# A minibinder against an ABC transporter ATP-binding protein

The target is an ABC transporter ATP-binding protein from unclassified Candidatus Arthromitus.

Target sequence: MMMSLKNITKFYKDGNLEYRALYNISFDIDYGEYVFIYGGSGSGKTTLLNILGCMDTFDYGKYTFCDMDIGNKKDIELSRLRNEKFGFISNSIKLIPELNLFENVGIPLLYSKFSKEEKRERILKYLSMFSIEKYKYLSIDSLCKKDKQMACIARALVGGAKIIIGDEPCKYLERSDCKEIFEILFSLNKQGITLIISGAELNPYLDVSKVINLRDGMM

Starting binder: MSDFKKFAKAAMKILKKEEKDGDGDNSDKRYLKEAEKLAKKVGKDGDDDSIIELFAVLYDLLQMSDSKLLKVVKKLAKMAYKVLWEKDDDDD

The two are predicted to dock like this:
């Protein structure tokens, strides 16, 4: 299995004890799966995605990623793992407005050993794939929300990541734009990209491998 | 060169403000501590690797939260990009 979670439990302290974000979460995800994490507000979706993507730690249990015990890794090791293995997209589009589209998409390549020419080629490949290459040197503020999210997907893949973790990636998009986003994600999944996407509504356009239901931090 | 020290001072000021405003057991706290450590390293060593590491940690932290750290990333972005992309221009 690519990912194996065993009894993952996570607490947050908010001045009061007793906020248990996740409790005894156990499941497996294999390569090339399209996994949907279903739950409402406060269910623990974002916490679970952050743990899966090595963005946050957990307090109890065991997380094995590609035979690596994630609980034993130092922060610098996790940072390099995140850059190499995971691409993140979310509902709050986090592009850097001081950088143009080309520069934003290239951020994960800052850690790579690719030549400048190879970095350029990789960036242009994904911009073309998502039909935004014509905007490559424009300010982010010139892009519509859909194209900003396409840029985030391009950024998620440019460094060679084979796993996309998406935290409600269409939450604030109009229905037609959301359809375009999920069509790109589905195409990537058919090419072998693993998708782990969260949401509060099951979408009939999602042909997923499995659904993980969350309520109050539990399955 | 002197830009690295100016950068490190600005980053440290913002990071200490964010740490002070946090709720103690905030999940961001370990990223803030690592960012402070790396900002000190940038101020001391002023090399490309240290600024890459600092930018990476700050960018990861921005991805976790809708935070005031966008101000820090904004200030850092052009300098980090220039350092990282322009070093390949000197491969004579």
């Amino acid at each position: 299995m690519m990912m194996s979670l065993k009894n993952i439990t996570k607490f947050y302290k908010d001045g009061n004890l007793e906020y248990r974000a996740l409790y005894n979460i156990s499941f497996d995800i294999d390569y090339g799966e399209y996994v949907f994490i279903y739950g409402g507000s406060g269910s623990g979706k974002t916490t679970l995605l952050n743990i899966l993507g090595c963005m946050d730690t957990f307090d109890y249990g065991k997380y094995t990623f590609c035979d690596m015990d994630i609980g034993n890794k130092k922060d610098i090791e996790l940072s390099r793992l995140r850059n190499e293995k995971f691409g993140f997209i979310s509902n709050s589009i986090k592009l850097i407005p001081e950088l143009n589209l080309f520069e934003n998409v290239g951020i994960p390549l800052l850690y790579s050993k690719f030549s400048k020419e190879e970095k350029r080629e990789r960036i242009l490949k994904y911009l073309s794939m998502f039909s935004i290459e014509k905007y490559k040197y424009l300010s982010i503020d010139s892009l519509c929300k859909k194209d900003k999210q396409m840029a985030c997907i391009a950024r998620a893949l440019v460094g060679g990541a084979k796993i996309i973790i998406g935290d409600e990636p269409c939450k604030y998009l109009e229905r037609s734009d959301c359809k375009e986003i999920f069509e790109i994600l589905f195409s990537l999944n058919k090419q072998g990209i693993t998708l782990i996407i969260s949401g509060a509504e099951l979408n009939p356009y999602l042909d997923v491998s499995k659904v993980i239901n969350l309520r109050d931090g539990m399955m | 060169m002197s830009d690295f020290k100016k950068f490190a001072k600005a980053a440290m000021k913002i990071l200490k403000k964010e740490e002070k405003d946090g709720d103690g057991d905030n999940s961001d706290k370990r990223y803030l501590k690592e960012a402070e450590k790396l900002a000190k390293k940038v101020g001391k060593d002023g090399d490309d690797d240290s600024i890459i590491e600092l930018f990476a940690v700050l960018y990861d932290l921005l991805q976790m939260s809708d935070s005031k750290l966008l101000k820090v990333v904004k200030k850092l972005a052009k300098m980090a990009y220039k350092v990282l992309w322009e070093k390949d221009d000197d491969d004579d």

All structures here are predicted, and every effect on binding is computed from them rather than measured.

## The contact faces of binder helices 2 and 4

The mutant Tyr31→Phe/Lys74→Phe/Leu84→Phe comes out level with the starting design in the prediction. Without its hydroxyl, binder residue 31 loses hydrogen bonds to target Arg82 and the Met55 backbone. Phe74 lies against target Ile96 and Pro97, while Phe84 only grazes target Leu110, where leucine packed. These effects may offset one another, and the start remains the incumbent.

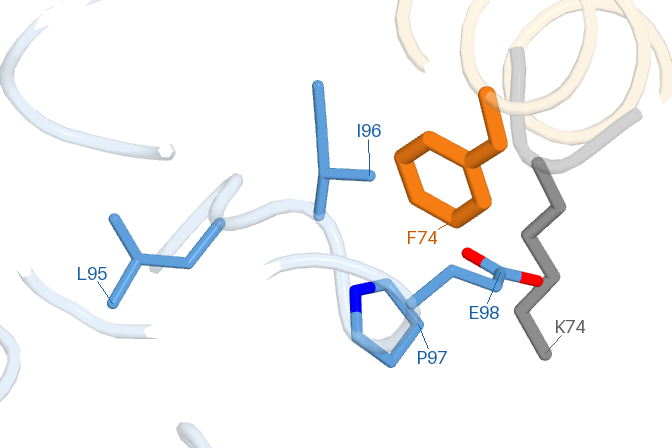
Lys74→Phe near target Ile96, Pro97 and Glu98, with the old side chain gray, the new one orange and target residues blue. Each close-up shows one of several predicted models, with close polar atoms joined by dashes; only those that persist from model to model count as bonds in the text.

Asp25→Gln/Tyr81→Asn is a predicted loss and is dropped. The mutant has no reliable modelled placement, so its contacts cannot be read. In the incumbent, binder Asp25 has no steady partner while Tyr81 rests on target Glu103, making removal of the ring the likelier cause.

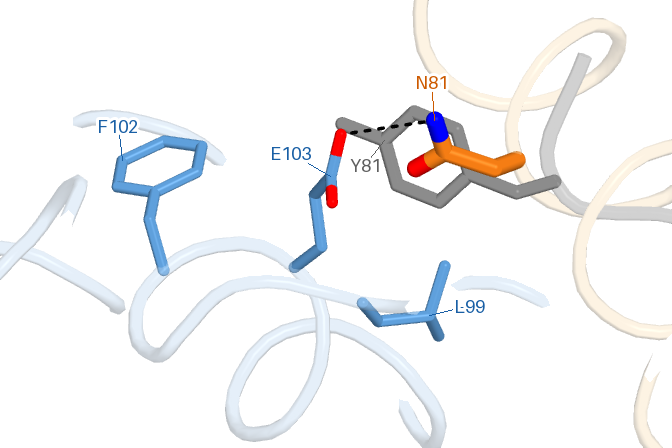
Tyr81→Asn near target Leu99, Phe102 and Glu103.

## Binder helix 3 and its surroundings

Ile52→Gln/Met79→Glu brings a large predicted gain and becomes the incumbent. Binder residue 52 trades packing on target Tyr111 for a hydrogen bond to target Arg80, which an amide can make and isoleucine cannot. The binder shifts, bringing its Phe4 onto target Tyr111 and its Asp48 into a salt bridge with target Lys113. Residue 79 has no steady contact in either form, but the two changes are not tested apart.

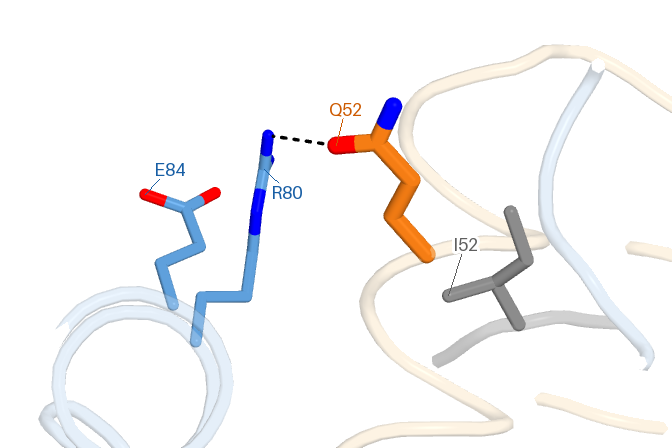
Ile52→Gln near target Arg80 and Glu84, with the old binder overlaid on the new pose.

With Glu34→Phe/Met64→Glu/Val73→Leu, the design falls far behind in the prediction, and the incumbent stays. Binder Phe34 packs on target Ile76 as glutamate did, Glu64 hardly reaches target Lys94, and Leu73 improves contact with target Ile96. These contacts explain little. The damage may lie elsewhere, since binder Arg30 loses its salt bridge to target Asp75 and binder Phe4 leaves target Tyr111.

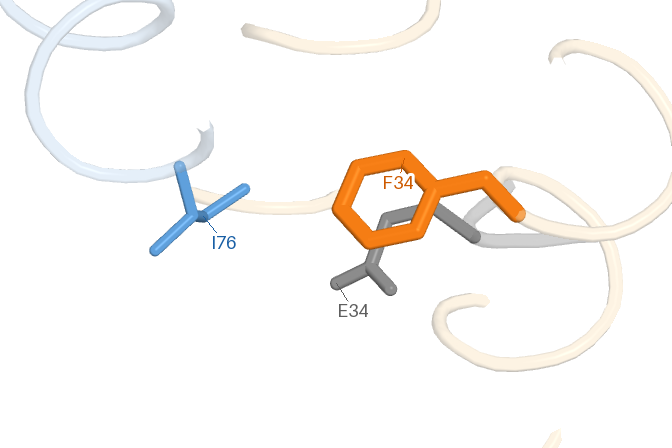
Glu34→Phe beside target Ile76.

Asp60→His/Gln63→Glu/Ala80→Gly comes out behind in the prediction and is set aside. Binder His60 packs on target Met55 but gives up the aspartate's salt bridge to target Arg82 and hydrogen bond to Ser79. Glu63 keeps the backbone hydrogen bond to target Lys94 and adds a salt bridge to Arg155, apparently too little to compensate. Gly80 makes as little contact as alanine and may loosen helix 4.

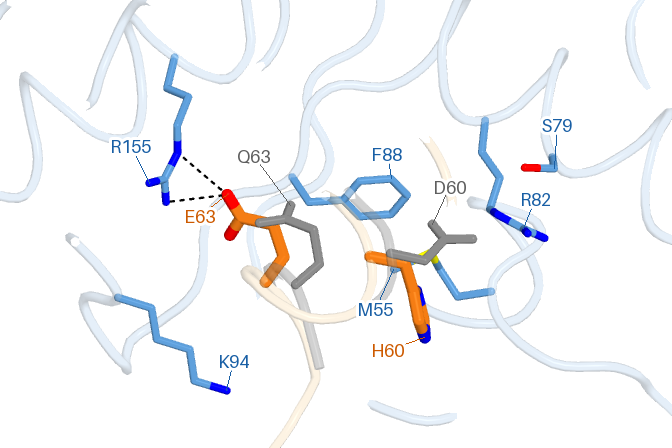
Gln63→Glu and Asp60→His among target Met55, Ser79, Arg82, Lys94 and Arg155.

A large predicted loss follows Phe55→Met/Asp92→Asn, and neither change is kept. Binder Met55 packs on target Tyr111 just as phenylalanine did, and residue 92 has no steady contact either way. The changed residues thus offer no clear explanation, though binder Phe4, Asp48 and Ala56 lose their contacts with target Tyr111, Lys113 and Ser79, respectively.

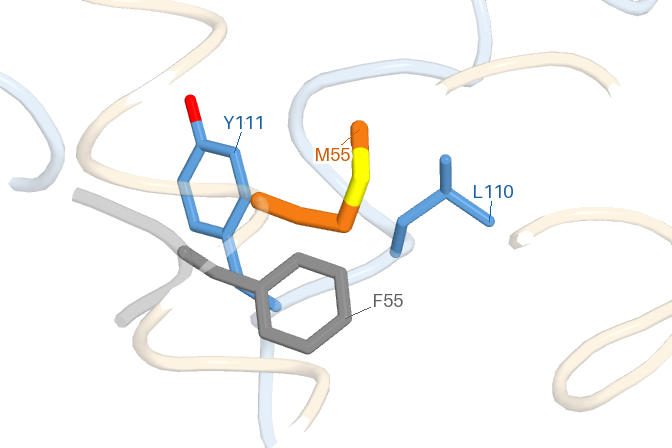
Phe55→Met beside target Leu110 and Tyr111.

## Around target Ile76 and Leu110

Glu18→Gln/Tyr31→Leu/Glu34→Gln comes out ahead in the prediction and takes over as the incumbent. Binder Leu31 gives up the tyrosine's packing on target Ile76 and hydrogen bond to Arg82, Gln34 only brushes target Asp75 and Ile76, and residue 18 still has no steady partner. Binder Leu62 gains packing on target Ile107. Removing a negative charge near target Asp75 might help, but the contacts do not settle the cause.

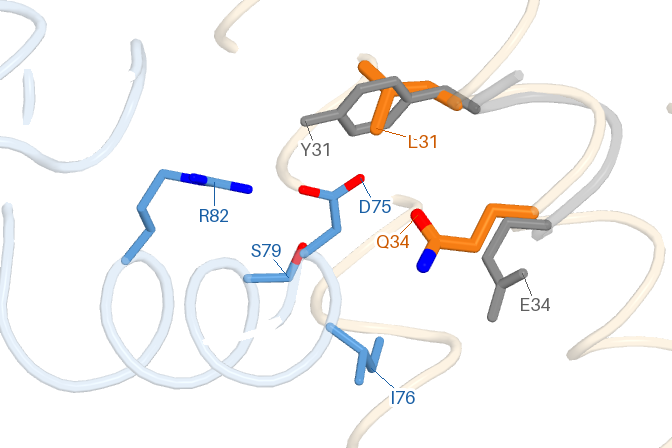
Tyr31→Leu and Glu34→Gln near target Asp75, Ile76, Ser79 and Arg82.

Phe55→Met/Ala77→Ile/Leu84→Ile yields a predicted gain, and this mutant is the new incumbent. Binder Met55 now packs on target Leu110 as well as Tyr111. Ile77 reaches target Ile96 and Ile107, where alanine offered little surface, and Ile84 turns a glancing contact with target Leu110 into packing. The pose shifts, bringing binder Ser27, Arg30 and Ala56 onto target Asp56, Thr57 and Tyr111, respectively.

Together, the three side chains seem to fit this hydrophobic patch better. Since Phe55→Met was also part of a large predicted loss, any value it has probably depends on its neighbours.

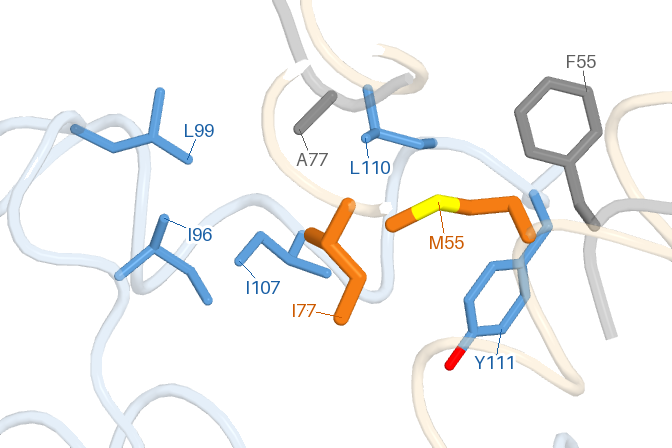
Phe55→Met and Ala77→Ile against target Ile96, Ile107, Leu110 and Tyr111.

## The binder's loops and their flanking helices

Lys6→Ala/Ser65→Pro/Asp91→Gln ends up behind in the prediction and is not carried forward. Binder residues 6 and 91 have no steady contacts before or after. Pro65 packs on target Thr46, whereas serine just skimmed Lys94. Proline restricts the backbone and may reposition the end of helix 3: binder Met64 gains a backbone hydrogen bond to target Lys94 but leaves Asn50. Binder Arg30 also comes off target Thr57.

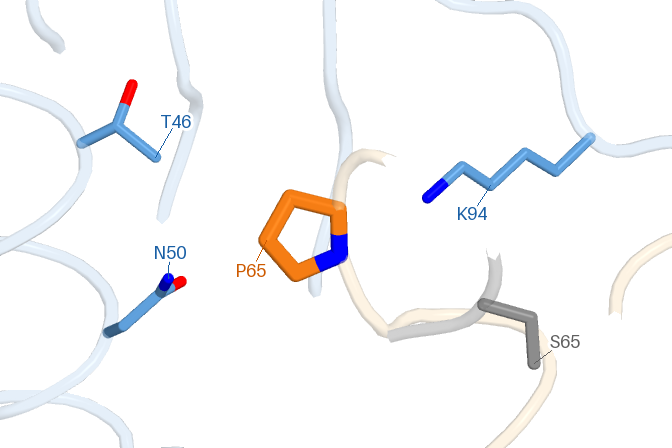
Ser65→Pro near target Thr46, Asn50 and Lys94, with the old binder overlaid on the new pose.

For Asp25→Ser/Val57→Arg/Ser65→Pro, the predicted loss is large, leaving the incumbent in place. Binder Ser25 loses the aspartate's packing on target Tyr12, and Pro65 only skims target Lys94. Arg57, replacing a valine that scarcely met target Ser79, forms a salt bridge with target Asp75 but also sits close to target Arg82. That repulsion may outweigh the new pairing, and binder Ser27, Arg30 and Asp60 all lose packing nearby.

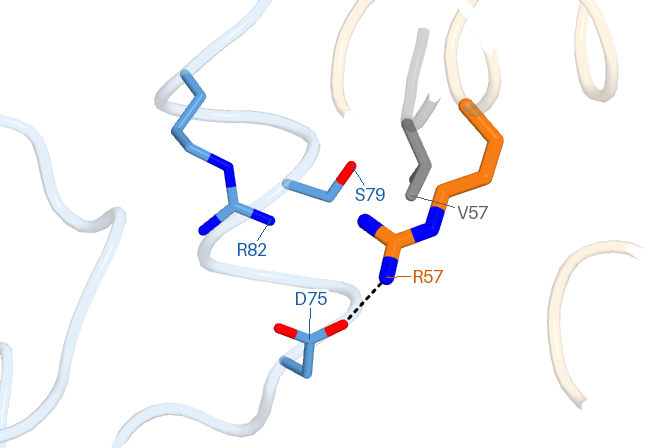
Val57→Arg among target Asp75, Ser79 and Arg82.

Lys13→Arg/Ser27→Val makes no real difference in the prediction, so the incumbent stands. Binder residue 13 has no steady contact either way, and Val27 packs on target Asp56 as serine did, suggesting that the hydroxyl is dispensable. A new salt bridge between binder Asp66 and target Lys94 comes with some lost packing elsewhere.

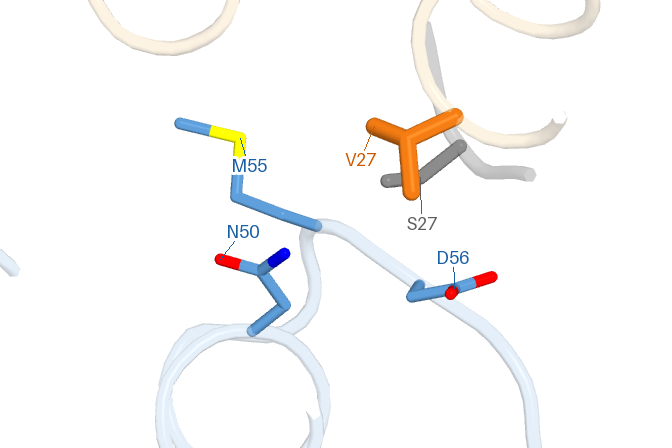
Ser27→Val near target Asn50, Met55 and Asp56.

Asp60→Glu/Leu62→Glu/Gln63→Asp comes out far behind in the prediction and is discarded. No dependable pose emerges. In the incumbent, binder Asp60 pairs with target Arg82, Leu62 packs on target Lys94 and Ile96, and Gln63 packs on target Met55 and Phe88. Despite the basic target residues nearby, a cluster of carboxylates probably suits this partly hydrophobic surface poorly, since burying them means stripping away their water.

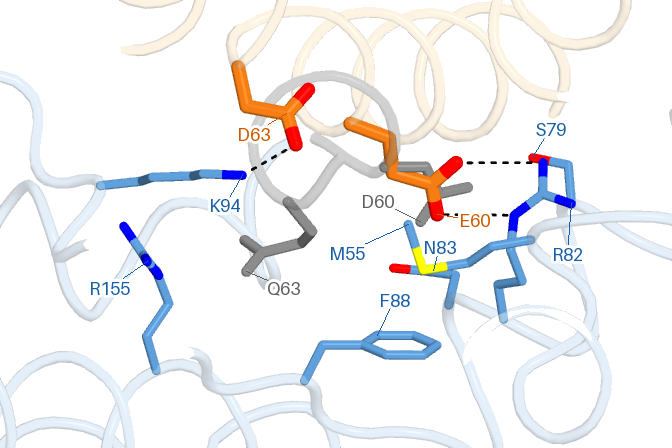
Asp60→Glu and Gln63→Asp near target Met55, Arg82, Phe88, Lys94 and Arg155.

The prediction puts Leu31→Gly/Asp60→Tyr behind the incumbent, which stays. Binder Tyr60 still packs on target Met55 and Arg82 but cannot form the salt bridge. As with His60, packing seems a poor substitute for the charge pair. Gly31 loses the leucine's faint contact with those same target residues and may also destabilize helix 2.

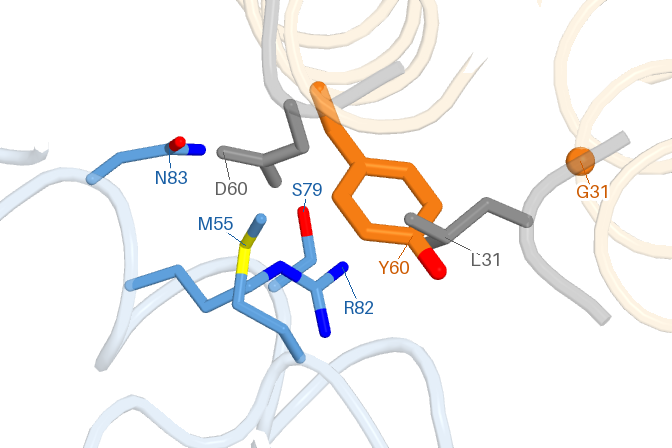
Asp60→Tyr and Leu31→Gly near target Met55, Ser79 and Arg82.

Asp66→Asn/Asp90→Glu ties with the incumbent in the prediction and is not adopted. Neither binder loop position holds a steady target contact before or after, which fits the result. A salt bridge appears between binder Glu53 and target Arg80, with no evident benefit.

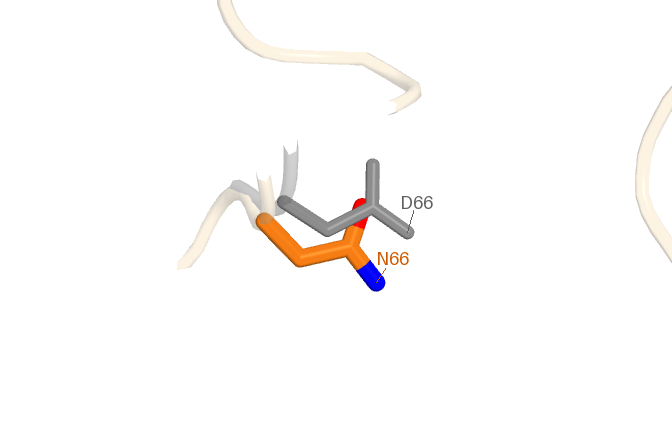
Asp66→Asn, with no target residue close enough to be drawn.

## The edges near target Glu103 and Asp75

Leu31→Val/Ala56→Val/Tyr81→Arg gives a large predicted loss and is left out. Binder Arg81 forms a salt bridge with target Glu103 but loses the tyrosine's packing on Leu99 and Leu110. Together with the Asn81 mutant, this suggests that the ring's broad surface matters. Val56 keeps alanine's contact with target Tyr111, Val31 has no steady partner, and binder Arg30 loses hold of target Thr57 and Asp75, which may also contribute.

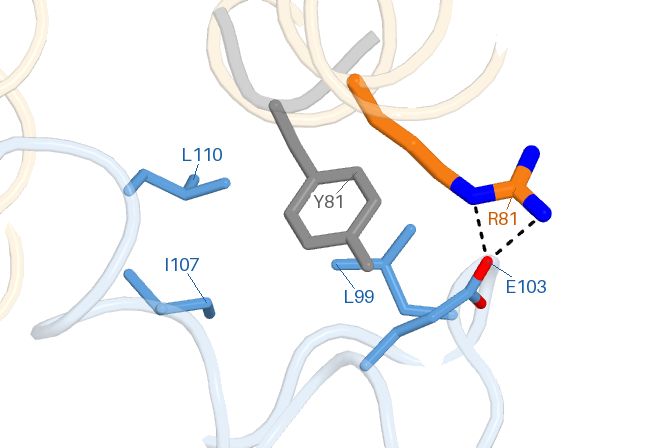
Tyr81→Arg among target Leu99, Glu103, Ile107 and Leu110.

Arg30→His/Ser65→Gln/Ile84→Phe lands far behind in the prediction and is not kept. Binder His30, shorter and mostly neutral, loses the salt bridge to target Asp75 and the packing on Thr57. Phe84 has no steady contact where isoleucine packed on target Leu110, and Gln65 only grazes target Ser92 and Lys94. The pose shifts, taking binder Ala56 and Tyr59 off target Tyr111. Weakening both edges at once plausibly unseats the centre.

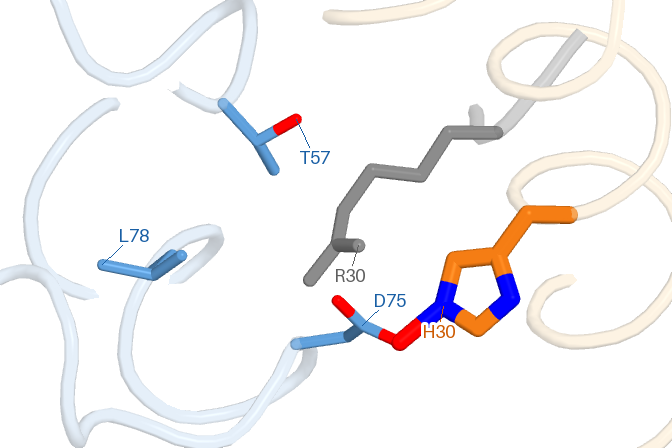
Arg30→His near target Thr57, Asp75 and Leu78.

## The whole interface

The best design overall carries Glu18→Gln/Tyr31→Leu/Glu34→Gln/Ile52→Gln/Phe55→Met/Ala77→Ile/Met79→Glu/Leu84→Ile. It comes out far ahead of the start in the prediction, with a confidently modelled interface.

Final binder: MSDFKKFAKAAMKILKKQEKDGDGDNSDKRLLKQAEKLAKKVGKDGDDDSIQELMAVLYDLLQMSDSKLLKVVKKLIKEAYKVIWEKDDDDD

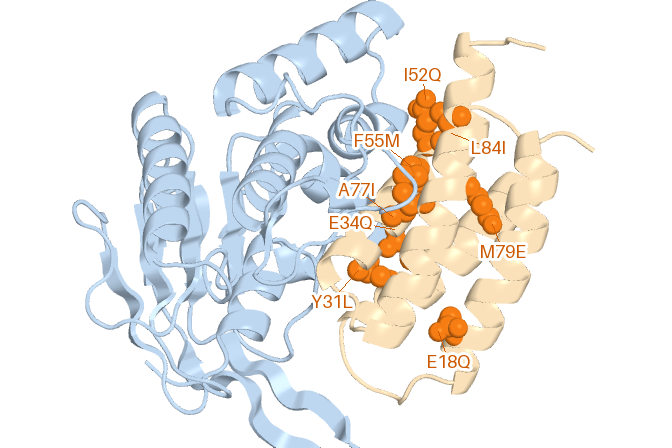
The final complex, with the target pale blue, the binder pale orange and side chains that differ from the start as orange spheres.

## What the target wants from a binder

Every mutant combines changes, so preferences at single positions are inferences. The predictions favor hydrophobic cover over target Ile96, Leu99, Ile107, Leu110 and Tyr111. Binder Met55, Leu62, Ile77 and Ile84 supply aliphatic side chains, while Tyr59, Tyr81 and Trp85 supply rings, with Tyr59 also hydrogen bonding to target Arg155. At the rim, binder position 52 appears to suit glutamine, which in the final pose packs on target Tyr111 and hydrogen bonds to Lys113.

Around target Met55, the predictions favor uncharged packing from binder Gln63 and Met64, with residues 62 and 63 making backbone hydrogen bonds to target Lys94. They also favor keeping binder Asp60 paired with target Arg82 and binder Arg30 with target Asp75. Binder Asp49, Asp88 and Asp89 add salt bridges to target Lys113, Lys119 and Lys116, respectively, though these positions are never varied.

The predictions argue against acids at binder positions 62 to 64, proline at 65, arginine at 57 beside target Arg82, and replacing the ring at 81 with a polar side chain. Phenylalanine at 84 reaches target Leu110 poorly in both mutants that carry it. In these models, a new salt bridge does not make up for lost packing or an established charge pair.